# Fitting a minibinder to the surface of a bacterial ligase

An exposed β-strand edge and a neighboring helix form a patch of mixed charged and nonpolar character on bacterial UDP-N-acetylmuramoyl-L-alanyl-D-glutamate–2,6-diaminopimelate ligase. A 75-residue minibinder covers this patch.

Target: MLTSGVDIDEAVGNLTALASVEGRLELVAQTKLGAQVLVDYAHTPDGLERSLQACRGFTPGRLILVFGCNGDRDAGKRAEMGRIAVESADFVIVTDGHPRSEDPAAIRGQVLEGAKGAIAVSPRAEAIRQALAQAQAGDTVLIAGFGHENFQVLKDKRVPYSDKATVQTILESERKRQ

Starting binder: MEEVIRRHAEQGRRMVERFIENEGIEDGILEFYTYYEIEEDEDYDTIQVDTVLKYKDKNGKKRELPLVISEPVPN

A model of the two together, with the target as the first chain:
């Protein structure tokens, strides 16, 4: 059951509508060092650019991006997405989206054609782990493309997978080791 | 419950205010508000606190920045 209400001290304007907009950013965690970790749905060149501009606006340190493009979708946008990523973020890890019927390495390669200075890491969870490991106080890690989807689409099946859950599991397991 | 909502609203507001300052759009703000939703479940309530900025960018184009923070709270 959903219950909605008004922020007592800081509300300005209309609070009865939940805006459904592209580029809704979700803060899903903070790292031990104080970096902020966000996820969103950005999967077009314009959407990715907007998400990165927003994150830059509240990031005093480095902006670290993890993203990948989907298979069986418009391949023409891959190099453009890569270019926007490296122009807008300080460090870019190209990983897998939904590869579907395509070779994931080929998709990553096409994104990298536009992304000078980016690295490729697969699987997606390992890319997230590496981004989190290098993040420092004041940094933001943005994980784009999946939003709050809870699956990844492979050639013959889809498997359970969530960016948010992956972040939380990695950070929780690191705290328990300490 | 009210403490969690307040904390997340304050964090969301600080992030959006930093965005406003860094982008220089103080004169372009159209709406700036916070709201919350509680999704009740058998073992946990999930609190979602949204901070939404609607603004005109430097080119006069209308934009939105919706930022959400969510937390499951044992019931």
């Amino acid at each position: 059951m959903l219950t909605s209400g008004v922020d007592i001290d800081e509300a300005v304007g209309n609070l009865t509508a939940l805006a459904s907009v592209e580029g809704r950013l979700e803060l899903v965690a903070q790292t031990k060092l104080g970096a902020q970790v966000l996820v969103d749905y950005a999967h077009t060149p314009d959407g990715l650019e907007r998400s990165l501009q927003a994150c830059r606006g509240f990031t005093p340190g480095r902006l670290i991006l993890v993203f990948g493009c989907n298979g069986d979708r418009d391949a023409g946008k891959r190099a453009e997405m890569g270019r926007i990523a490296v122009e807008s973020a300080d460090f870019v890890i190209v990983t897998d989206g939904h590869p579907r019927s395509e070779d994931p390495a080929a998709i990553r390669g096409q994104v990298l054609e536009g992304a000078k200075g980016a690295i490729a890491v697969s699987p997606r969870a390992e890319a997230i782990r590496q981004a989190l490991a290098q993040a420092q106080a004041g940094d933001t890690v943005l994980i784009a493309g999946f939003g709050h989807e809870n699956f990844q689409v492979l050639k013959d099946k889809r498997v359970p997978y969530s960016d948010k859950a992956t972040v939380q599991t990695i950070l929780e397991s690191e705290r328990k080791r300490q | 419950m009210e403490e969690v909502i307040r904390r997340h609203a304050e964090q969301g507001r600080r992030m959006v205010e930093r965005f406003i300052e860094n982008e220089g759009i103080e004169d372009g703000i159209l709406e700036f508000y916070t709201y919350y939703e509680i999704e009740e479940d058998e073992d946990y309530d999930t609190i979602q606190v949204d901070t939404v900025l609607k603004y005109k960018d430097k080119n006069g184009k209308k934009r939105e920045l919706p930022l959400v923070i969510s937390e499951p709270v044992p019931n």

All structures and outcomes here are computed predictions, and experiments might show something different.

The binder's third strand pairs with the backbone of target L25 and L27, its helix rests on target A54, G57 and F58, and its D50 forms a salt bridge with target R24. Each variant carries substitutions in the binder and is compared with its parent, the best design so far.

## E10D/R13N/Q48K

Binder helix residues E10 and R13 have no lasting target contact, while second-strand Q48 grazes target R24. The variant is predicted to underperform the parent. It has no reliable bound pose, perhaps because the new lysine repels target R24.

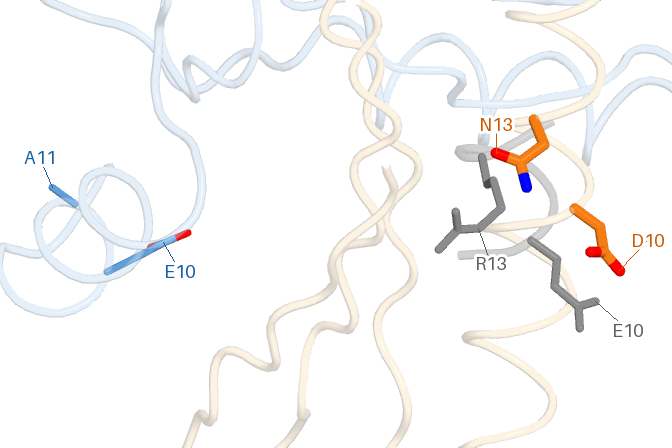
R13N and E10D near target E10 and A11, with old side chains gray, new ones orange and target residues blue. Dashes in these pictures mark polar contacts in a single prediction; some don't hold up in repeat predictions, and the text doesn't count them.

## Y35P/D50P/R63Q

First-strand Y35 has no stable partner, second-strand D50 pairs with target R24, and third-strand R63 lies near the like-charged target R50. Predicted binding is far inferior to the parent's. No dependable pose emerges. Proline lacks a backbone NH and may disrupt both strands, while D50P also removes the salt-bridging charge.

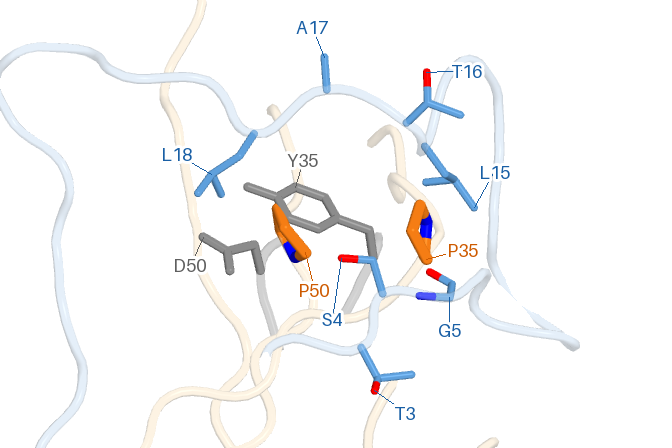
Y35P and D50P, overlaid on the parent's pose, with target T3–G5 and L15–L18.

## Q11R/E23R/L65E

On the helix, Q11 contacts target L27 and E23 brushes target Q53 and G57; third-strand L65 skims target L25 and A54. The variant is expected to bind much worse. Its placement is uncertain, but new charges beside the target's leucines are a plausible cost.

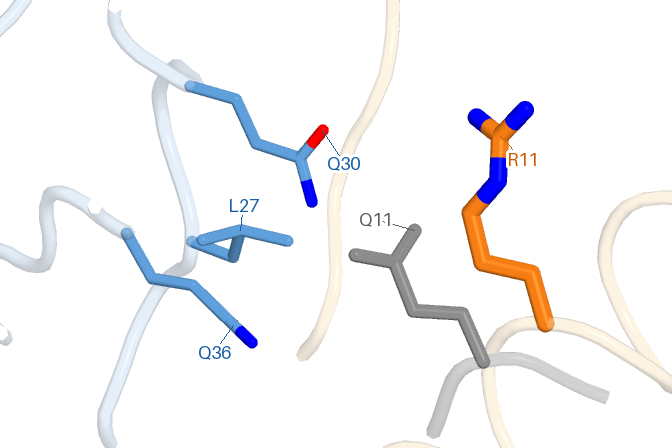
Q11R, overlaid on the parent's pose, with target L27, Q30 and Q36.

## R18M/Y33K/K62L

Helix residue R18 lies against target F58, while strand residues Y33 and K62 make no lasting contact. Predicted binding improves, and this variant becomes the parent.

M18 covers both target F58 and P60, nonpolar rings that probably suit methionine better than a charged arginine. The binder also shifts: its A9 meets target I8, and its T34 and Y36 form backbone hydrogen bonds with target D9, giving a second stretch of strand pairing. No one substitution can be credited alone.

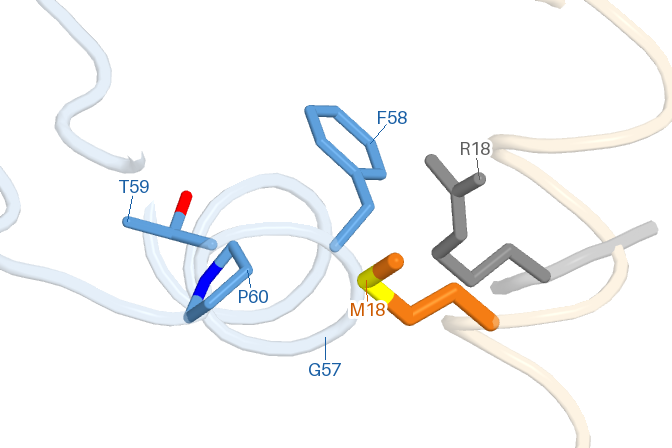
R18M with target G57, F58, T59 and P60.

## Y36K/E37K/V68I

Binder Y36 lies along target I8–A11, and E37 grazes target A11, G13, L15 and T16. Third-strand V68 contacts target R24 and E26 while pairing with target L25 and L27. The substitutions are predicted to be very harmful. With no trustworthy pose, the lost aromatic packing and the extra bulk at binder position 68 both remain suspects.

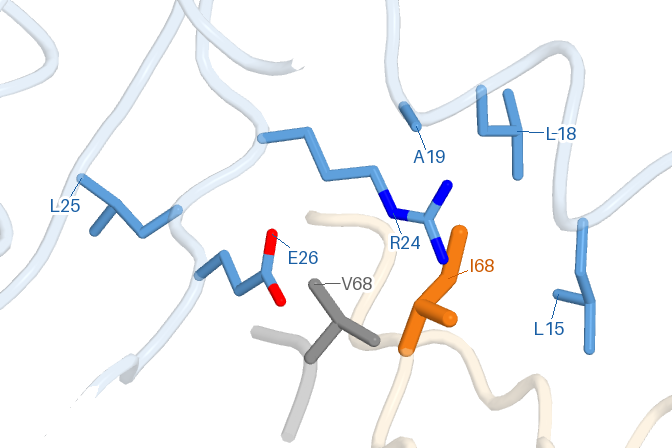
V68I, overlaid on the parent's pose, with target L15, L18, A19 and R24–E26.

## M15A/D50M/L67W

Helix residue M15 touches target Q36 and F58, D50 engages target L15 and R24, and third-strand L67 rests on target L25. In the model, the variant greatly underperforms the parent. Its pose is unresolved. Alanine may leave a gap, methionine cannot form the salt bridge, and tryptophan may crowd the strand.

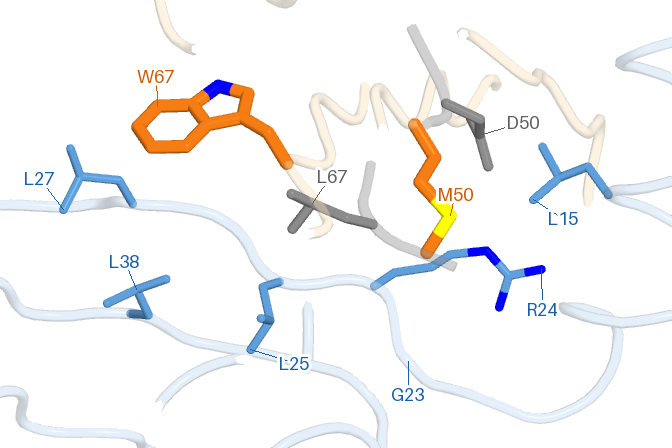
D50M and L67W with target L15, G23–L25, L27 and L38.

## R6Y/T34F/E39R/V68K

Helix residue R6 touches target T3. On the strands, T34 engages target I8 and D9, E39 skims target T16, and V68 contacts target R24 and E26. Expected binding is far inferior to the parent's. No convincing pose results, possibly because K68 puts a long, positive side chain beside target R24.

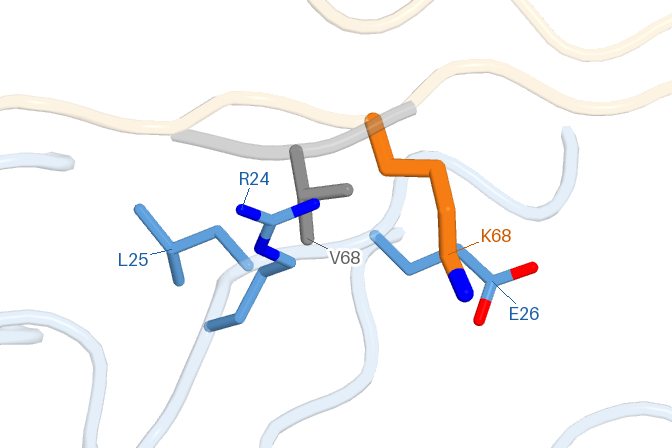
V68K with target R24, L25 and E26.

## F19Y/N22S/E37V

On the helix, F19 covers target A54 and G57, and N22 hydrogen-bonds to the backbone of that glycine; first-strand E37 grazes target L15. The variant is predicted to bind worse. Y19 keeps the old contacts and V37 settles against target L15, but S22 loses the hydrogen bond, presumably because serine is too short.

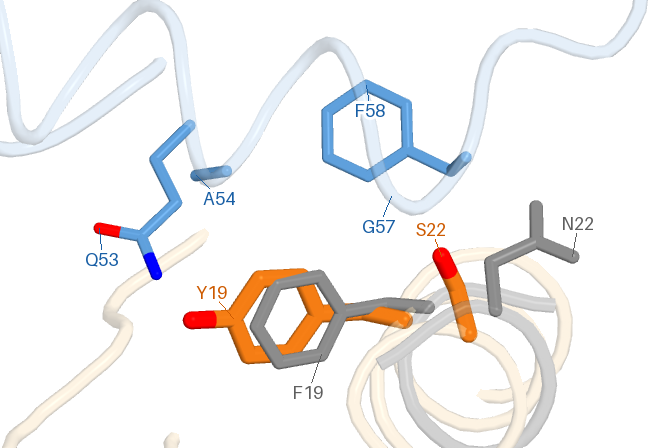
F19Y and N22S with target Q53, A54, G57 and F58.

## R6Q/F19L/N22H/V68F

Binder R6 meets target T3, F19 and N22 hold target G57, and V68 sits against target R24 and E26. Computed binding deteriorates sharply. The pose is uncertain, but the substitutions could loosen the helix contact while crowding the paired strand.

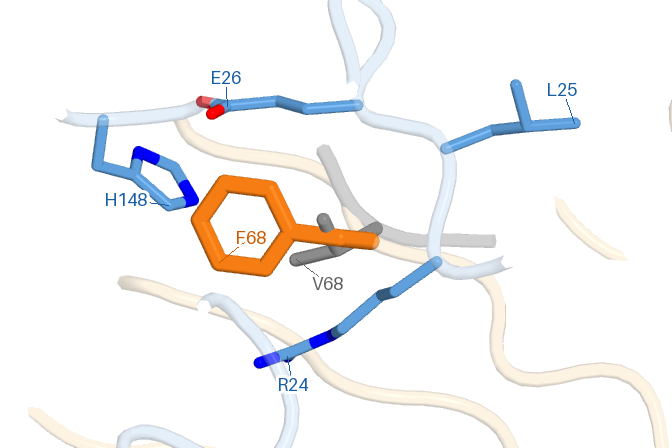
V68F, overlaid on the parent's pose, with target R24–E26 and H148.

## I5G/Q48Y/V68H

Helix residue I5 contacts target M1 and I8, Q48 brushes target L15, T16 and R24, and V68 lies on the target's strand edge. The modelled effect is very harmful. No reliable pose remains. Glycine gives up packing and may weaken the helix, while histidine may fit poorly in valine's place.

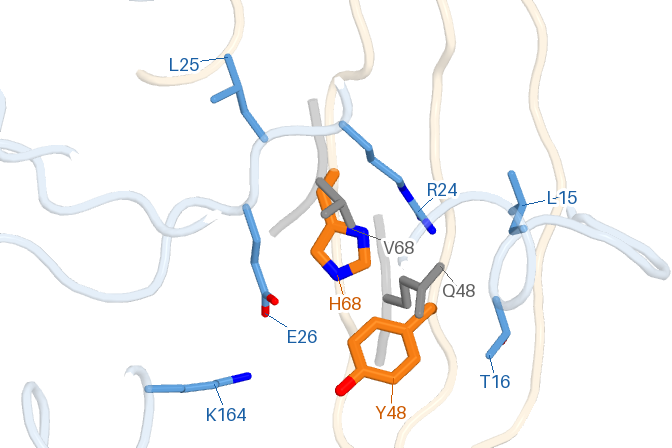
V68H and Q48Y, overlaid on the parent's pose, with target L15, T16, R24–E26 and K164.

## M15W/T34L/E39H/S70F

Binder M15 meets target Q36 and F58, T34 meets target I8 and D9, and E39 grazes target T16. Third-strand S70 hydrogen-bonds to target E26 and K164. The variant is predicted to underperform the parent by a wide margin. It cannot be placed confidently; several enlarged side chains may overfill the interface.

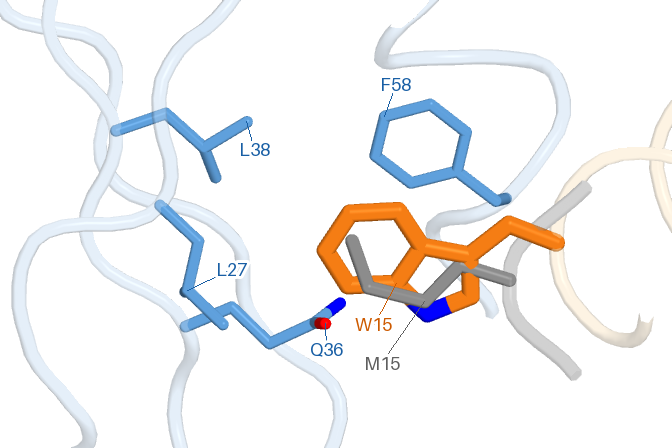
M15W with target L27, Q36, L38 and F58.

## M18K/N22D/Q48D

Binder M18 covers target F58 and P60, N22 bonds to target G57, and Q48 skims target L15, T16 and R24. Predicted binding is far inferior. No clear pose emerges, but lysine returns a charge to a nonpolar patch, and aspartate probably cannot replace asparagine as a hydrogen-bond donor.

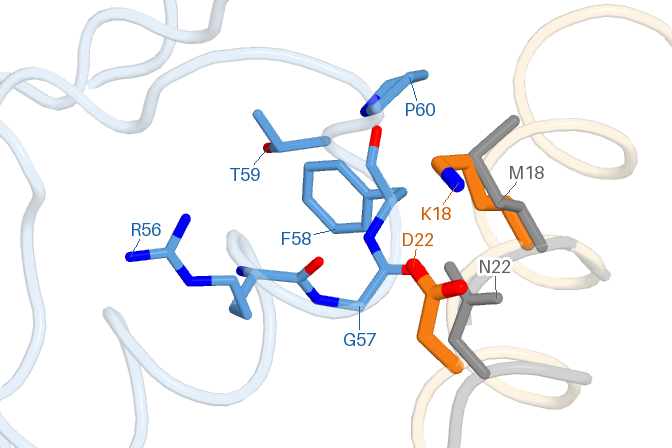
M18K and N22D, overlaid on the parent's pose, with target R56–P60.

## D27I/I29V/R63Q/P66V

Loop residues D27 and I29 have no stable target contact. Binder R63 lies near target R50, and P66 touches target G23 and R24 while pairing with target L25. The variant is expected to bind better and becomes the parent.

V66 keeps the pairing and the contact with target R24, and neutral Q63 only grazes target R50. Reduced repulsion and valine's preference for strands may both help. The gain comes although binder S70 loses its hydrogen bonds.

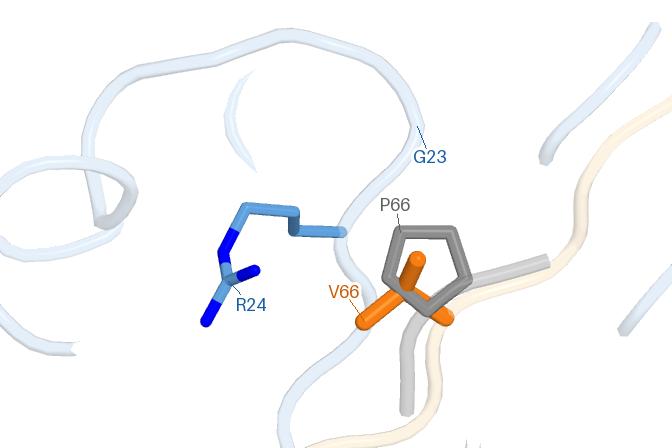
P66V with target G23 and R24.

## R13T/Y36L/Q48H/V68A

Binder R13 brushes target L2 and V6, Y36 follows target I8–A11, Q48 touches target L15, and V68 pairs with target L25 and L27. Modelled binding deteriorates. A68 preserves the pairing, but T13, L36 and H48 make no lasting contact. Losing the tyrosine's packing and backbone bonds is a likely cause.

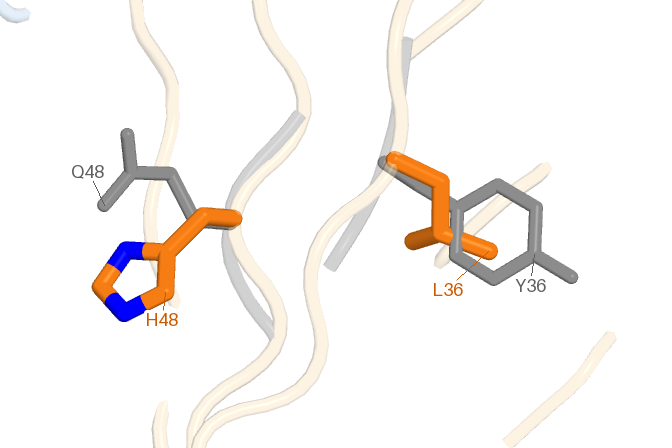
Y36L and Q48H, with the parent overlaid on the new pose and no target residue near enough to draw.

## F19Y/E23D/V66L/I69L

Binder F19 covers target A54 and G57, E23 grazes target Q53 and G57, V66 engages target R24 and L25, and I69 rests on target L27. The substitutions are predicted to be very harmful. Y19, L66 and L69 keep or extend their contacts, so local packing does not explain the result. Binder D50, however, loses its salt bridge to target R24, which may contribute.

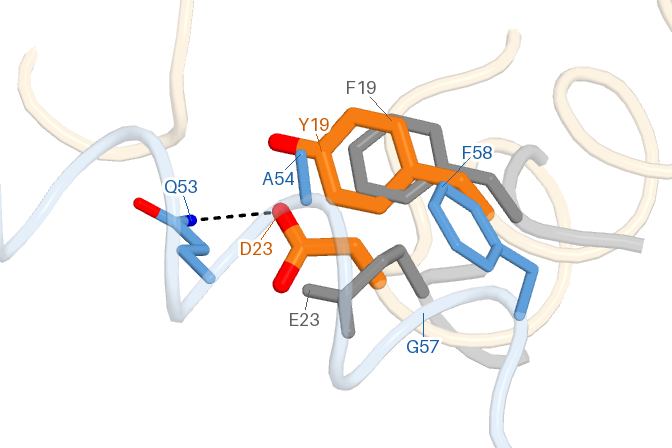
F19Y and E23D with target Q53, A54, G57 and F58.

## M18I/Y35F/E37N/S70N

Binder M18 spans target F58 and P60, Y35 touches target D9, E37 bonds to the backbone of target L15, and S70 skims target E26 and K164. The variant is computed to underperform the parent greatly.

N70 gains hydrogen bonds to target E26 and K164, and F35 moves onto target V12 and L15. But I18 misses target P60, N37 loses its hydrogen bond, and F19 loses its backbone bond to target G57. These losses apparently outweigh the gains.

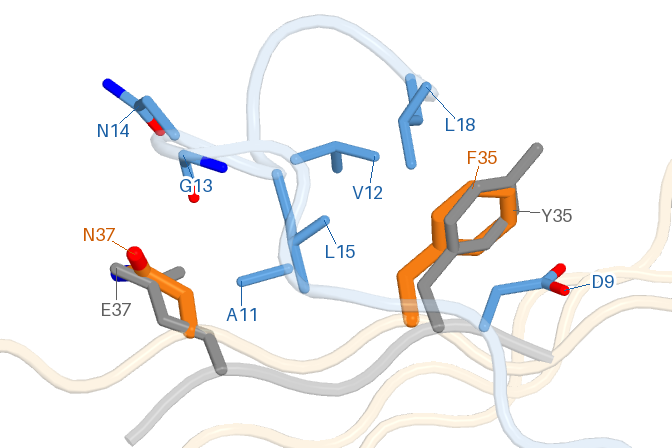
E37N and Y35F with target D9, A11–L15 and L18.

## F32E/Y35G/D50P

First-strand F32 grazes target L2, Y35 touches target D9, and D50 engages target L15 and R24. Predicted binding is inferior to the parent's. None of the new residues holds a contact, and the binder shifts, drawing Y36 off target I8. A new salt bridge from binder E39 to target K164 and hydrogen bonds to target E26 seem not to compensate.

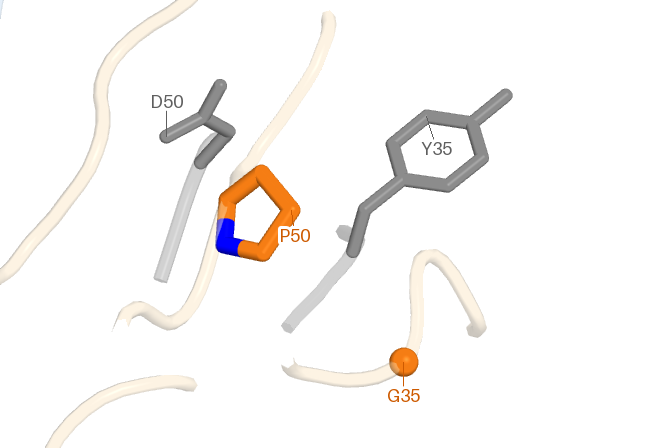
Y35G and D50P, with the parent overlaid on the new pose and no target residue near enough to draw.

## The resulting design

The best design carries R18M/Y33K/K62L and D27I/I29V/R63Q/P66V. It is predicted to bind far better than the starting binder, with moderate confidence in its modelled interface.

Final binder: MEEVIRRHAEQGRRMVEMFIENEGIEIGVLEFKTYYEIEEDEDYDTIQVDTVLKYKDKNGKLQELVLVISEPVPN

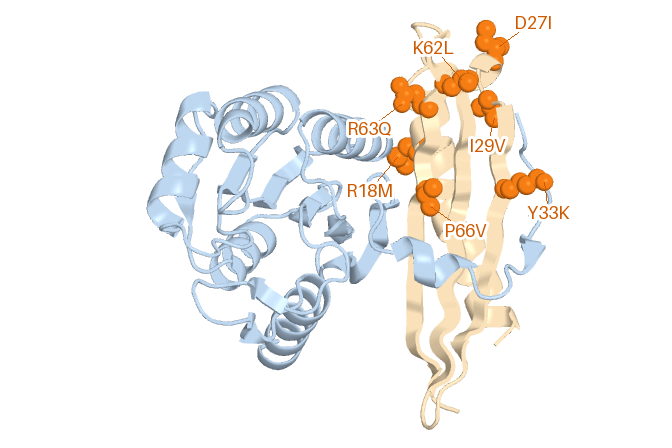
The final complex, with the target pale blue, the binder pale orange and side chains that differ from the start as orange spheres.

## What the target wants

The predictions favor backbone pairing at two places: binder V66 and V68 with target L25 and L27, and binder T34 and Y36 with target D9 and A11. In the binder, this goes with valines at 66 and 68, an aromatic ring at 36, and aliphatic side chains at 65, 67 and 69.

On the binder's helix, they favor methionines at 15 and 18 against target F58, phenylalanine at 19 over target A54 and G57, and asparagine at 22 to reach that glycine's backbone. On its sheet, they favor aspartate at 50 opposite target R24, glutamate at 37 for the backbone of target L15, and a neutral residue at 63 near target R50.

They disfavor prolines within the binder's strands, anything larger than valine at 68, charges against nonpolar patches, and new contacts gained at the expense of established ones. Because every variant combines substitutions, each of these preferences remains an inference.